User: The target is the energy transducer TonB from Shewanella.
Target sequence: MLKQPAMKISASELSRYWLPVSDSYQFEIDESLPAKGYVEARYLIDSEGRVHKVTFTSMTDPQWGEVVREMLAQYQYTPSAYNTKLIPVWVSNEFTLTK
Starting binder sequence: NSTVRPPNPENRELLKLNRLARAALRSRDPEALVERARRAFDNPDLQGYLVAMIYYVVDGDEDGYRRAKRIIPRMPRWGRDFAEAFLEGRRRSQ

The predicted pose of the binder on its target:
Amino acid sequence: MLKQPAMKISASELSRYWLPVSDSYQFEIDESLPAKGYVEARYLIDSEGRVHKVTFTSMTDPQWGEVVREMLAQYQYTPSAYNTKLIPVWVSNEFTLTK
Amino acid sequence: NSTVRPPNPENRELLKLNRLARAALRSRDPEALVERARRAFDNPDLQGYLVAMIYYVVDGDEDGYRRAKRIIPRMPRWGRDFAEAFLEGRRRSQ
Repeated sequence: MLKQPAMKISASELSRYWLPVSDSYQFEIDESLPAKGYVEARYLIDSEGRVHKVTFTSMTDPQWGEVVREMLAQYQYTPSAYNTKLIPVWVSNEFTLTK
Repeated sequence: NSTVRPPNPENRELLKLNRLARAALRSRDPEALVERARRAFDNPDLQGYLVAMIYYVVDGDEDGYRRAKRIIPRMPRWGRDFAEAFLEGRRRSQ
């Protein structure tokens, strides 16, 4: 549960508040997965830097959406030095993916 | 079969910037931190911002604030929002 209302921000503003600690991950390659993927996702970064409530606003294939969901589930953000109040944020972001 | 998605290099650069900003908040030795900043980045605008910001944060150098603010528009796009938020946030906390 959020201790304060989440701020809606653009992807270009994300670095004001939250920085990813790790953005690498491993996923299984299925032969049916298209060679390239594009996903737009909206998600919440909570006051602990964890990702929640991932929804997709666009995706080229549902399998690529599933990859992005698994990736974001393992994402950890750290607060920027400015974000002393640990303000949670809603952000929309784009992911360009290849096998 | 597995694929490892490599780290986004701009995210790693942002984390370096953030660590230096946090270190400035705790430091009493701006010269040591400036040397660290120069080794961390090759880009002269990133270096210039960090040097100016460090003297402002650590020593209260008002010229450092003005220099840092002037440099922000010349920084790489990925770093501008962070740099502005930190600099102005620190000023408002004064």

Advisor: Every structure and binding effect discussed here is a computational prediction, not a measurement.

User: Is the binder variant with L15->Y and R92->K a gain or a loss for binding?

Advisor: Seemingly a large loss, so the starting design remains the running best. Binder L15 rests against target L19, while binder R92 has no lasting contact. The variant has no reliable bound structure. Tyrosine may be too bulky for leucine's place, though the replacements are not tested separately.

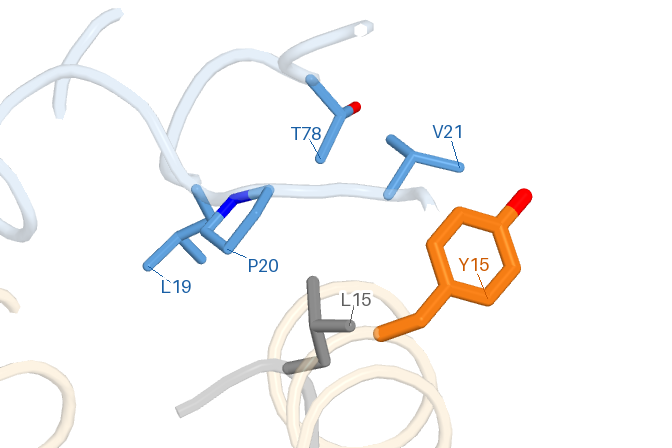
L15->Y near target L19, P20, V21 and T78, with the old side chain gray, the new one orange and target residues blue. Here and below, any dashes link polar atoms that lie close in one sampled model; the text follows the consensus of the predictions, so the two can differ.

User: Will D81->N and F82->S let the binder engage the target more strongly?

Advisor: No, far less strongly by prediction, and neither is kept. In helix 5, binder D81 forms a salt bridge with target R16, and binder F82 lies against target L19 and S80. The variant finds no convincing placement, plausibly because it sheds both a charge and an aromatic surface.

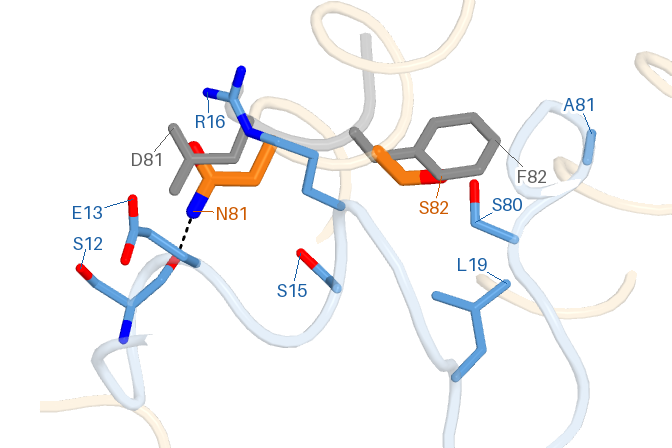
D81->N and F82->S near target S15, R16, L19 and S80.

User: With R5->M and F82->Y, would the binder lose grip?

Advisor: No, its predicted grip tightens, making this the running best. Binder Y82 keeps the ring against target L19 and S80 and also reaches target S15, while binder R22 gains a hydrogen bond to target S80's backbone. Binder M5 loses arginine's backbone pairing with target Y25 and only grazes target S24 and M71. The tyrosine is the likelier contributor, but that is an inference.

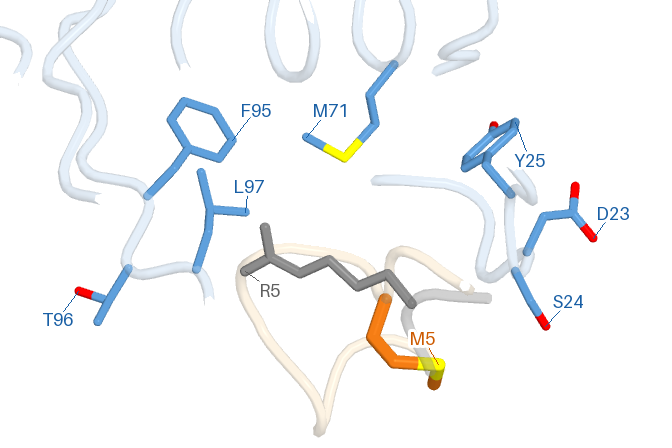
R5->M near target S24, Y25, M71 and L97.

User: Are S2->I and V4->G bad news for binding?

Advisor: Yes, the prediction is bad news, and both are dropped. Binder S2 and V4, in the opening strand, touch the target lightly. The new I2 nestles among target F27, I29, W64, V67 and L97, while G4 sits near target T96 and L97, away from valine's neighbours, target S24 and Y25. The strand apparently shifts, and flexible glycine may cost more than the hydrophobic contact repays.

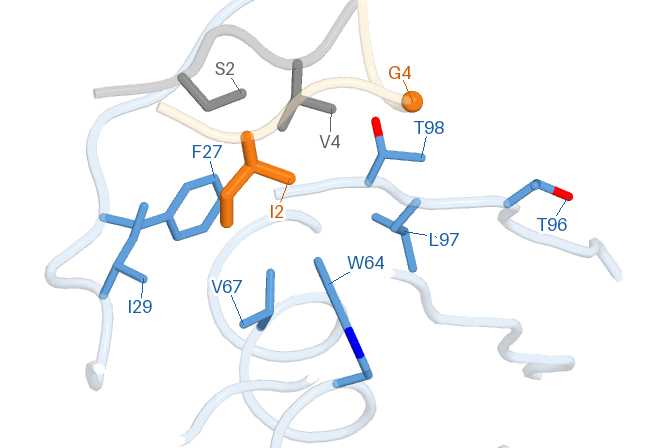
S2->I and V4->G near target F27, I29, W64 and L97, with the old binder laid onto the new pose.

User: I'm worried V4->I and R92->A might wreck binding. Should I be?

Advisor: No, they seem to leave predicted binding alone, and the running best stands. Binder I4 settles against target S24 and Q26 and, like valine, is branched and suits a strand. Binder A92 gives up only a faint touch on target Y82, suggesting that arginine is dispensable here.

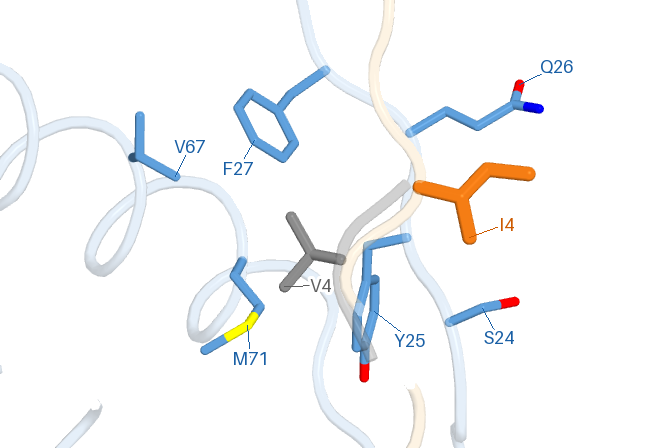
V4->I near target S24, Y25 and Q26.

User: Is it correct that the variant with L15->V and N18->H outperforms the running best?

Advisor: Incorrect; it is predicted to underperform badly and is set aside. In helix 1, binder L15 and N18 both contact target L19, and N18 also touches target S80 and hydrogen-bonds to the backbone of target P79 and A81. No dependable complex emerges. Valine may fall short, and histidine may not reproduce the amide's bonding geometry.

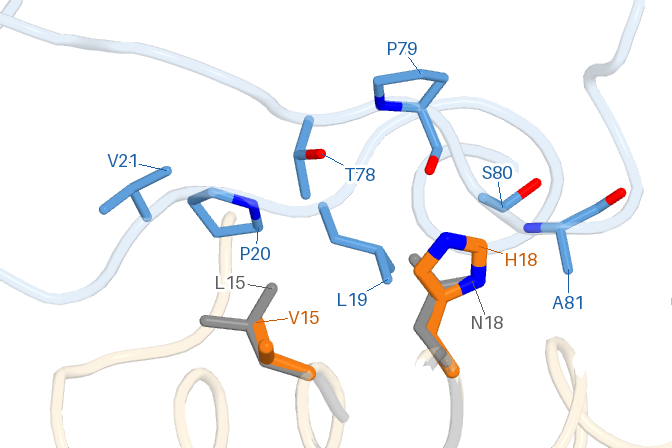
L15->V and N18->H near target L19, P79, S80 and A81, with the variant laid onto the earlier design's pose.

User: Do M5->Q and N11->K amount to a gain or a loss?

Advisor: A large predicted loss, so neither stays. Binder M5 brushes target S24 and M71, and binder N11 leans on target P20. The variant's placement is uncertain. Losing a nonpolar side chain or putting a long, charged one beside the proline could hurt, but these modest contacts hardly explain so large a drop.

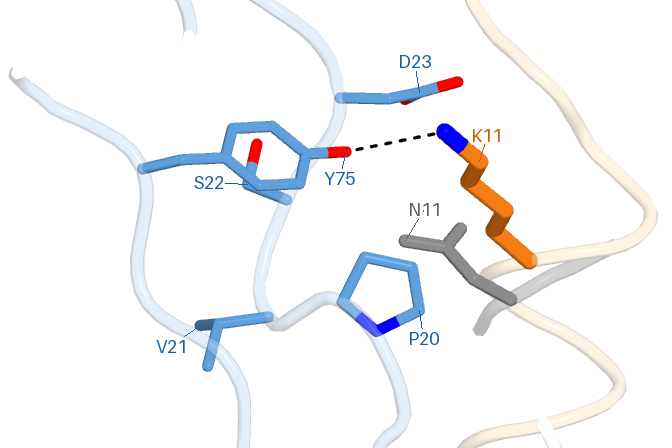
N11->K near target P20, V21 and D23.

User: Will N18->K and A21->Q let the binder engage more strongly?

Advisor: No, much less strongly in the prediction, and both are discarded. Binder A21 only skims target A81, whereas binder N18 bonds to the backbone of target P79 and A81. Again there is no trustworthy complex. Lysine, like histidine, probably cannot stand in for the compact amide, though glutamine could also crowd the site.

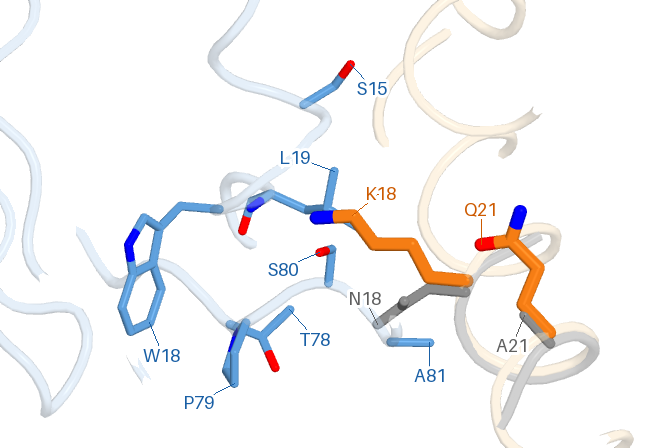
N18->K and A21->Q near target L19, P79, S80 and A81, with the variant laid onto the earlier design's pose.

User: Would D81->A and R90->A loosen the binder's grip?

Advisor: No, its computed grip tightens, and this becomes the running best. By now binder D81 only grazes target S12 and S15, and binder R90 has no stable partner. Binder A81 now meets target R16, and binder A90, L25 and F86 all gain contact with target Y82. Binder E84 also forms a salt bridge with target R16. The small, helix-friendly alanines may let helix 5 seat more closely.

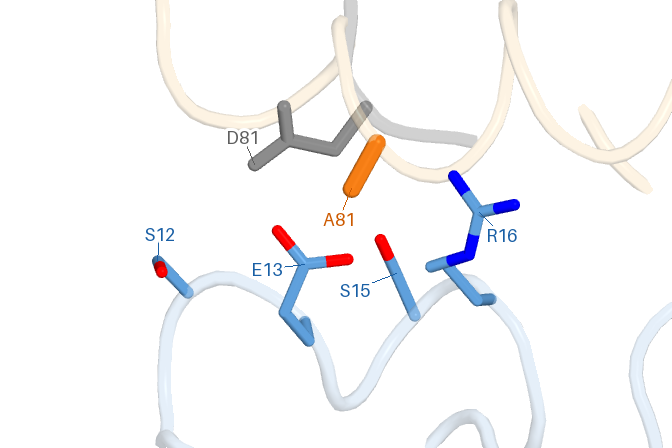
D81->A near target S12, S15 and R16.

User: Are M5->E and D61->S bad news?

Advisor: Yes, predicted binding weakens, so they are left out. In the running best, binder M5 pairs its backbone with target Y25 and lies against target F27 and L97. Glutamate only skims target D23 and L97, and the strand slips, with binder S2 and V4 taking over the pairing to target F27 and Y25. A charge probably suits this hydrophobic spot poorly. Binder position 61 has no lasting contact either way.

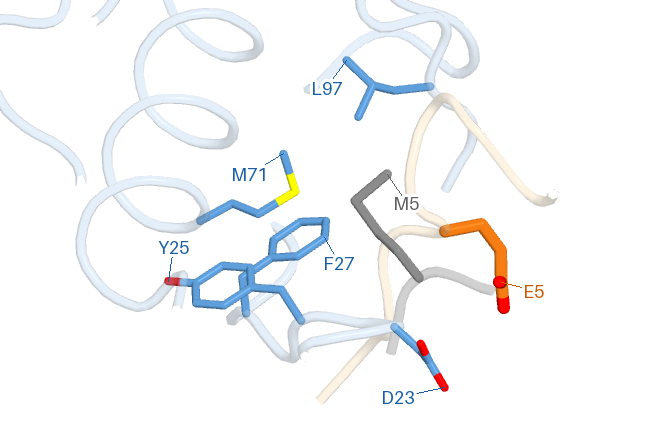
M5->E near target D23, Y25, F27 and L97.

User: Should I worry about L15->K with Y82->Q?

Advisor: Yes, binding is predicted to worsen sharply, and the running best holds. Binder L15 contacts target V21, and binder Y82 covers target S15, L19 and S80. The variant has no credible bound arrangement, probably because polar side chains replace the leucine and ring that shield this largely nonpolar patch.

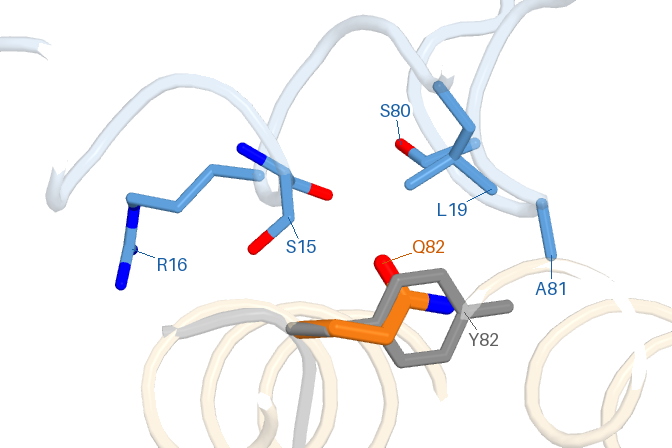
Y82->Q near target S15, L19 and S80, with the variant laid onto the earlier design's pose.

User: Is it correct that the variant with Y82->N and E88->R binds better than the running best?

Advisor: Incorrect; its predicted binding is far weaker, and it is not kept. Binder N82 still hydrogen-bonds to target S15 but loses the ring's contact with target L19 and S80. Binder E88's salt bridge with target R16 gives way to neighbouring positive charges. Both the lost packing and the repulsion plausibly contribute.

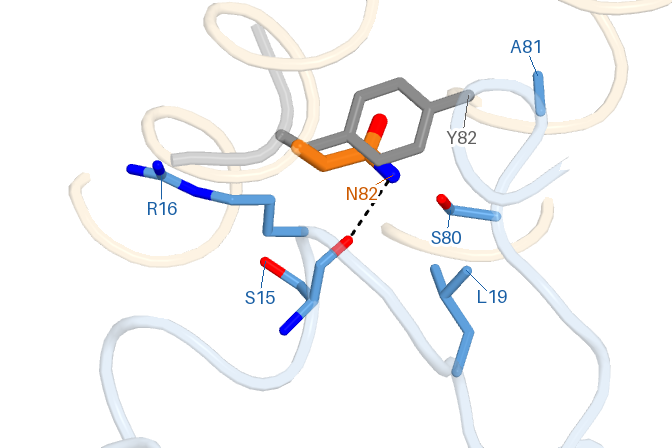
Y82->N near target S15, R16, L19 and S80.

User: Is the variant with N8->L and E84->D a gain or a loss?

Advisor: Seemingly a large loss, so it goes no further. Binder L8 loses asparagine's light touch on target D23. Binder D84 keeps the salt bridge with target R16, but binder E88 loses its own, and binder N18 loses its bond to target P79. The shorter acid may pull the interface out of alignment, though the leucine could share responsibility.

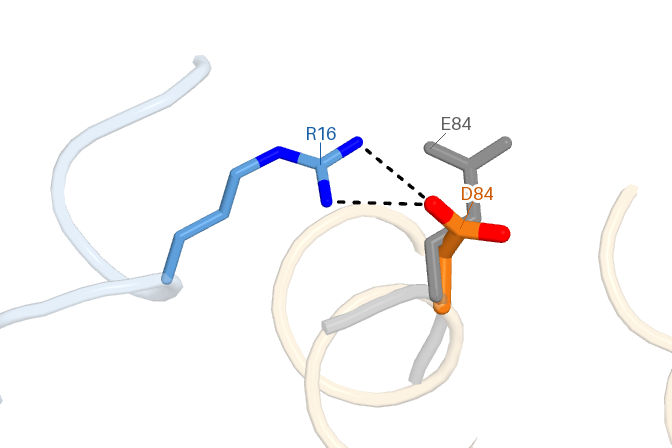
E84->D near target R16.

User: Will E84->W and A90->L give stronger engagement?

Advisor: No, predicted engagement is far weaker, and both are dropped. Binder E84's salt bridge with target R16 and binder A90's contact with target Y82 vanish, with neither new side chain finding a partner. Binder E88 also lets go of target R16, and binder L25 and F86 leave target Y82. The added bulk may displace helix 5.

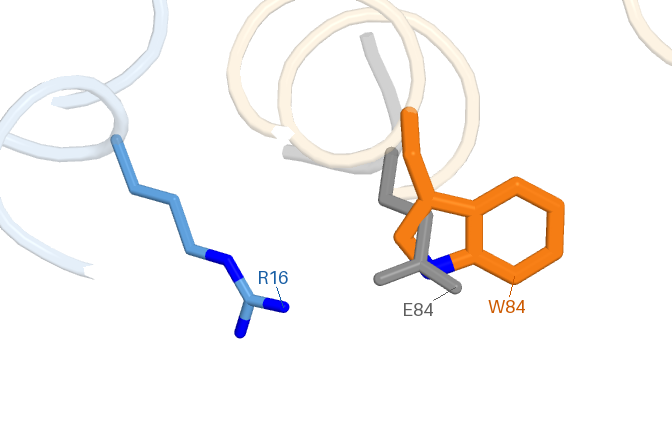
E84->W near target R16.

User: Would the binder lose grip with N8->D and W78->L?

Advisor: Yes, its modelled grip loosens, so the running best is unchanged. Binder D8, like asparagine, grazes target D23, now bringing like charges together. Binder L78 makes a backbone hydrogen bond to target S15, which tryptophan only brushes, but binder L15 loses target V21. Repulsion or the missing tryptophan bulk could be responsible.

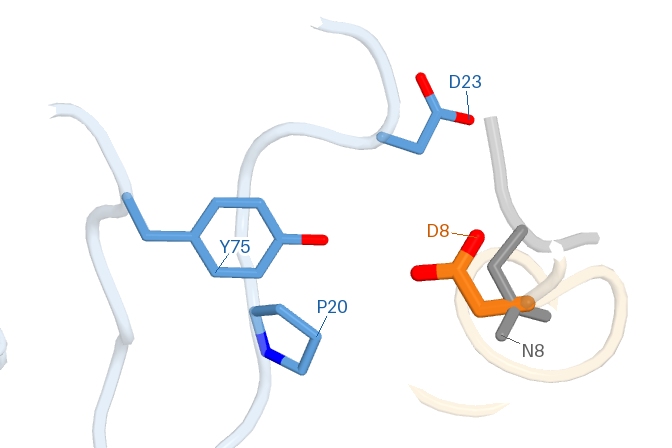
N8->D near target P20, D23 and Y75.

User: Are L25->R and S93->D bad news for binding?

Advisor: No, the prediction is good news, and this is the new running best. Binder R25 keeps leucine's contact with target Y82 and adds a hydrogen bond to target A81's backbone. Binder D93, like serine, only skims target Y82. Binder F86 loses target A81, and binder A90 loses target Y82. Arginine's long stem and polar tip probably suit this site, though its effect is not isolated.

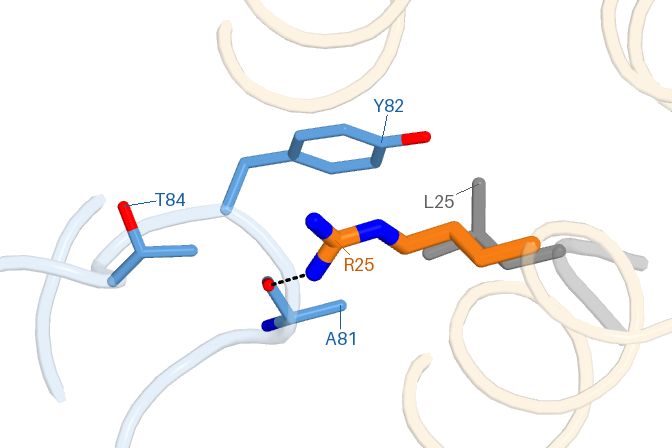
L25->R near target A81, Y82 and T84.

User: I'm worried N1->S and N8->P might wreck binding. Should I be?

Advisor: No, predicted binding is about the same, and neither is adopted. Binder S1 keeps the backbone pairing with target I29 and adds a hydrogen bond to target E28, while binder T3 takes over the packing against target I29. Binder P8 loses a faint contact with target D23. Neither asparagine appears essential.

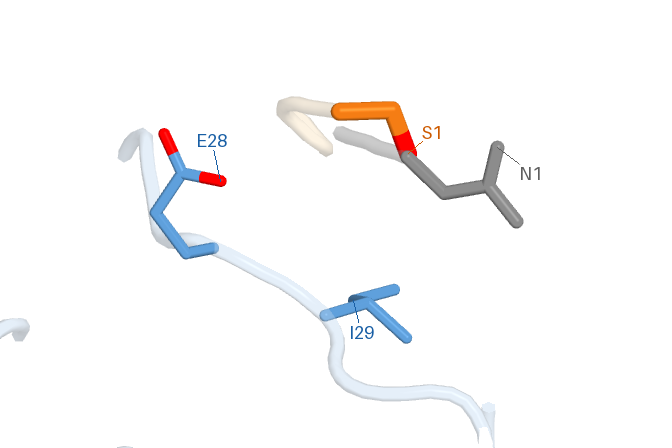
N1->S near target E28 and I29.

User: Is it correct that the variant with T3->V and R22->P outperforms the running best?

Advisor: Incorrect; it is predicted to underperform and is not kept. Binder V3 retains backbone pairing with target F27, but its side chain moves from that ring to target I29. Binder P22 still touches target A81 but loses arginine's bond to target P79's backbone, and binder R25 switches its hydrogen bond from target A81 to target Y82. Proline may also distort helix 1.

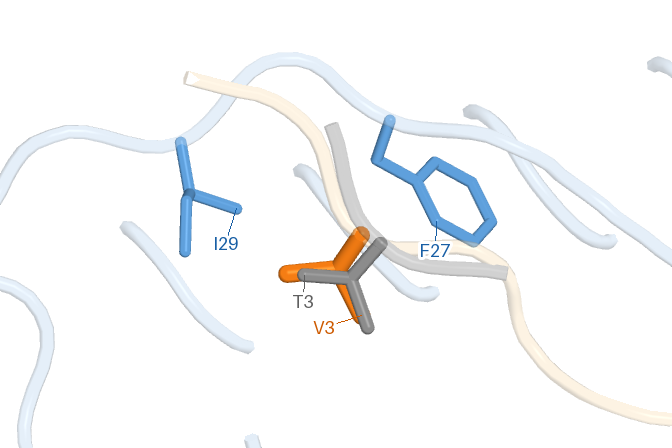
T3->V near target F27 and I29.

User: Which design is best overall?

Advisor: The one carrying R5->M, L25->R, D81->A, F82->Y, R90->A and S93->D. It is predicted to bind far better than the start, with a confidently modelled interface.
Final binder sequence: NSTVMPPNPENRELLKLNRLARAARRSRDPEALVERARRAFDNPDLQGYLVAMIYYVVDGDEDGYRRAKRIIPRMPRWGRAYAEAFLEGARRDQ

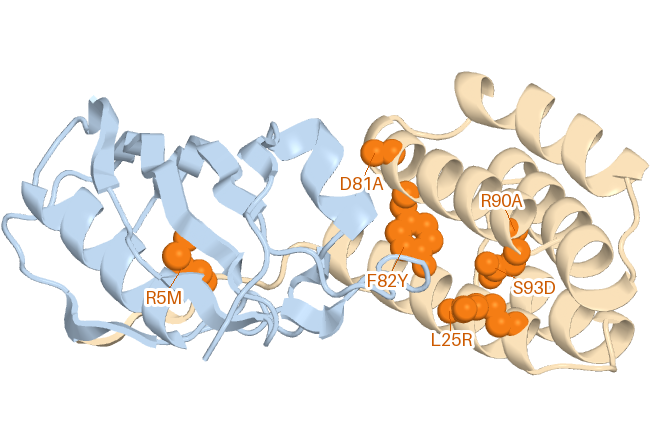
The whole final complex, with the target pale blue, the binder pale orange and side chains that differ from the start as orange spheres.

User: What does this target want from a binder?

Advisor: The predictions favor a strand whose backbone pairs with target I29, F27 and Y25 through binder positions 1, 3 and 5, with a branched residue at 4 and nonpolar methionine at 5, near target L97.

Around target L19, they favor binder L14, L15 and an aromatic ring at 82, with tyrosine in the best design. Binder N11 rests on target P20. The backbone of target P79 and A81 takes hydrogen bonds from binder N18, R22 and R25, while binder R25 and F86 lie against target Y82. Target R16 is served by glutamates at binder 84 and 88 beside small A85, and alanines suit binder 81 and 90.

The predictions discourage replacing binder L15 or N18, or using glycine at 4, glutamine or glutamate at 5, lysine at 11, proline at 22, a nonaromatic polar residue at 82, a shorter or bulkier residue at 84, or positive charge at 88. Because the replacements come in pairs, each single-position preference remains an inference.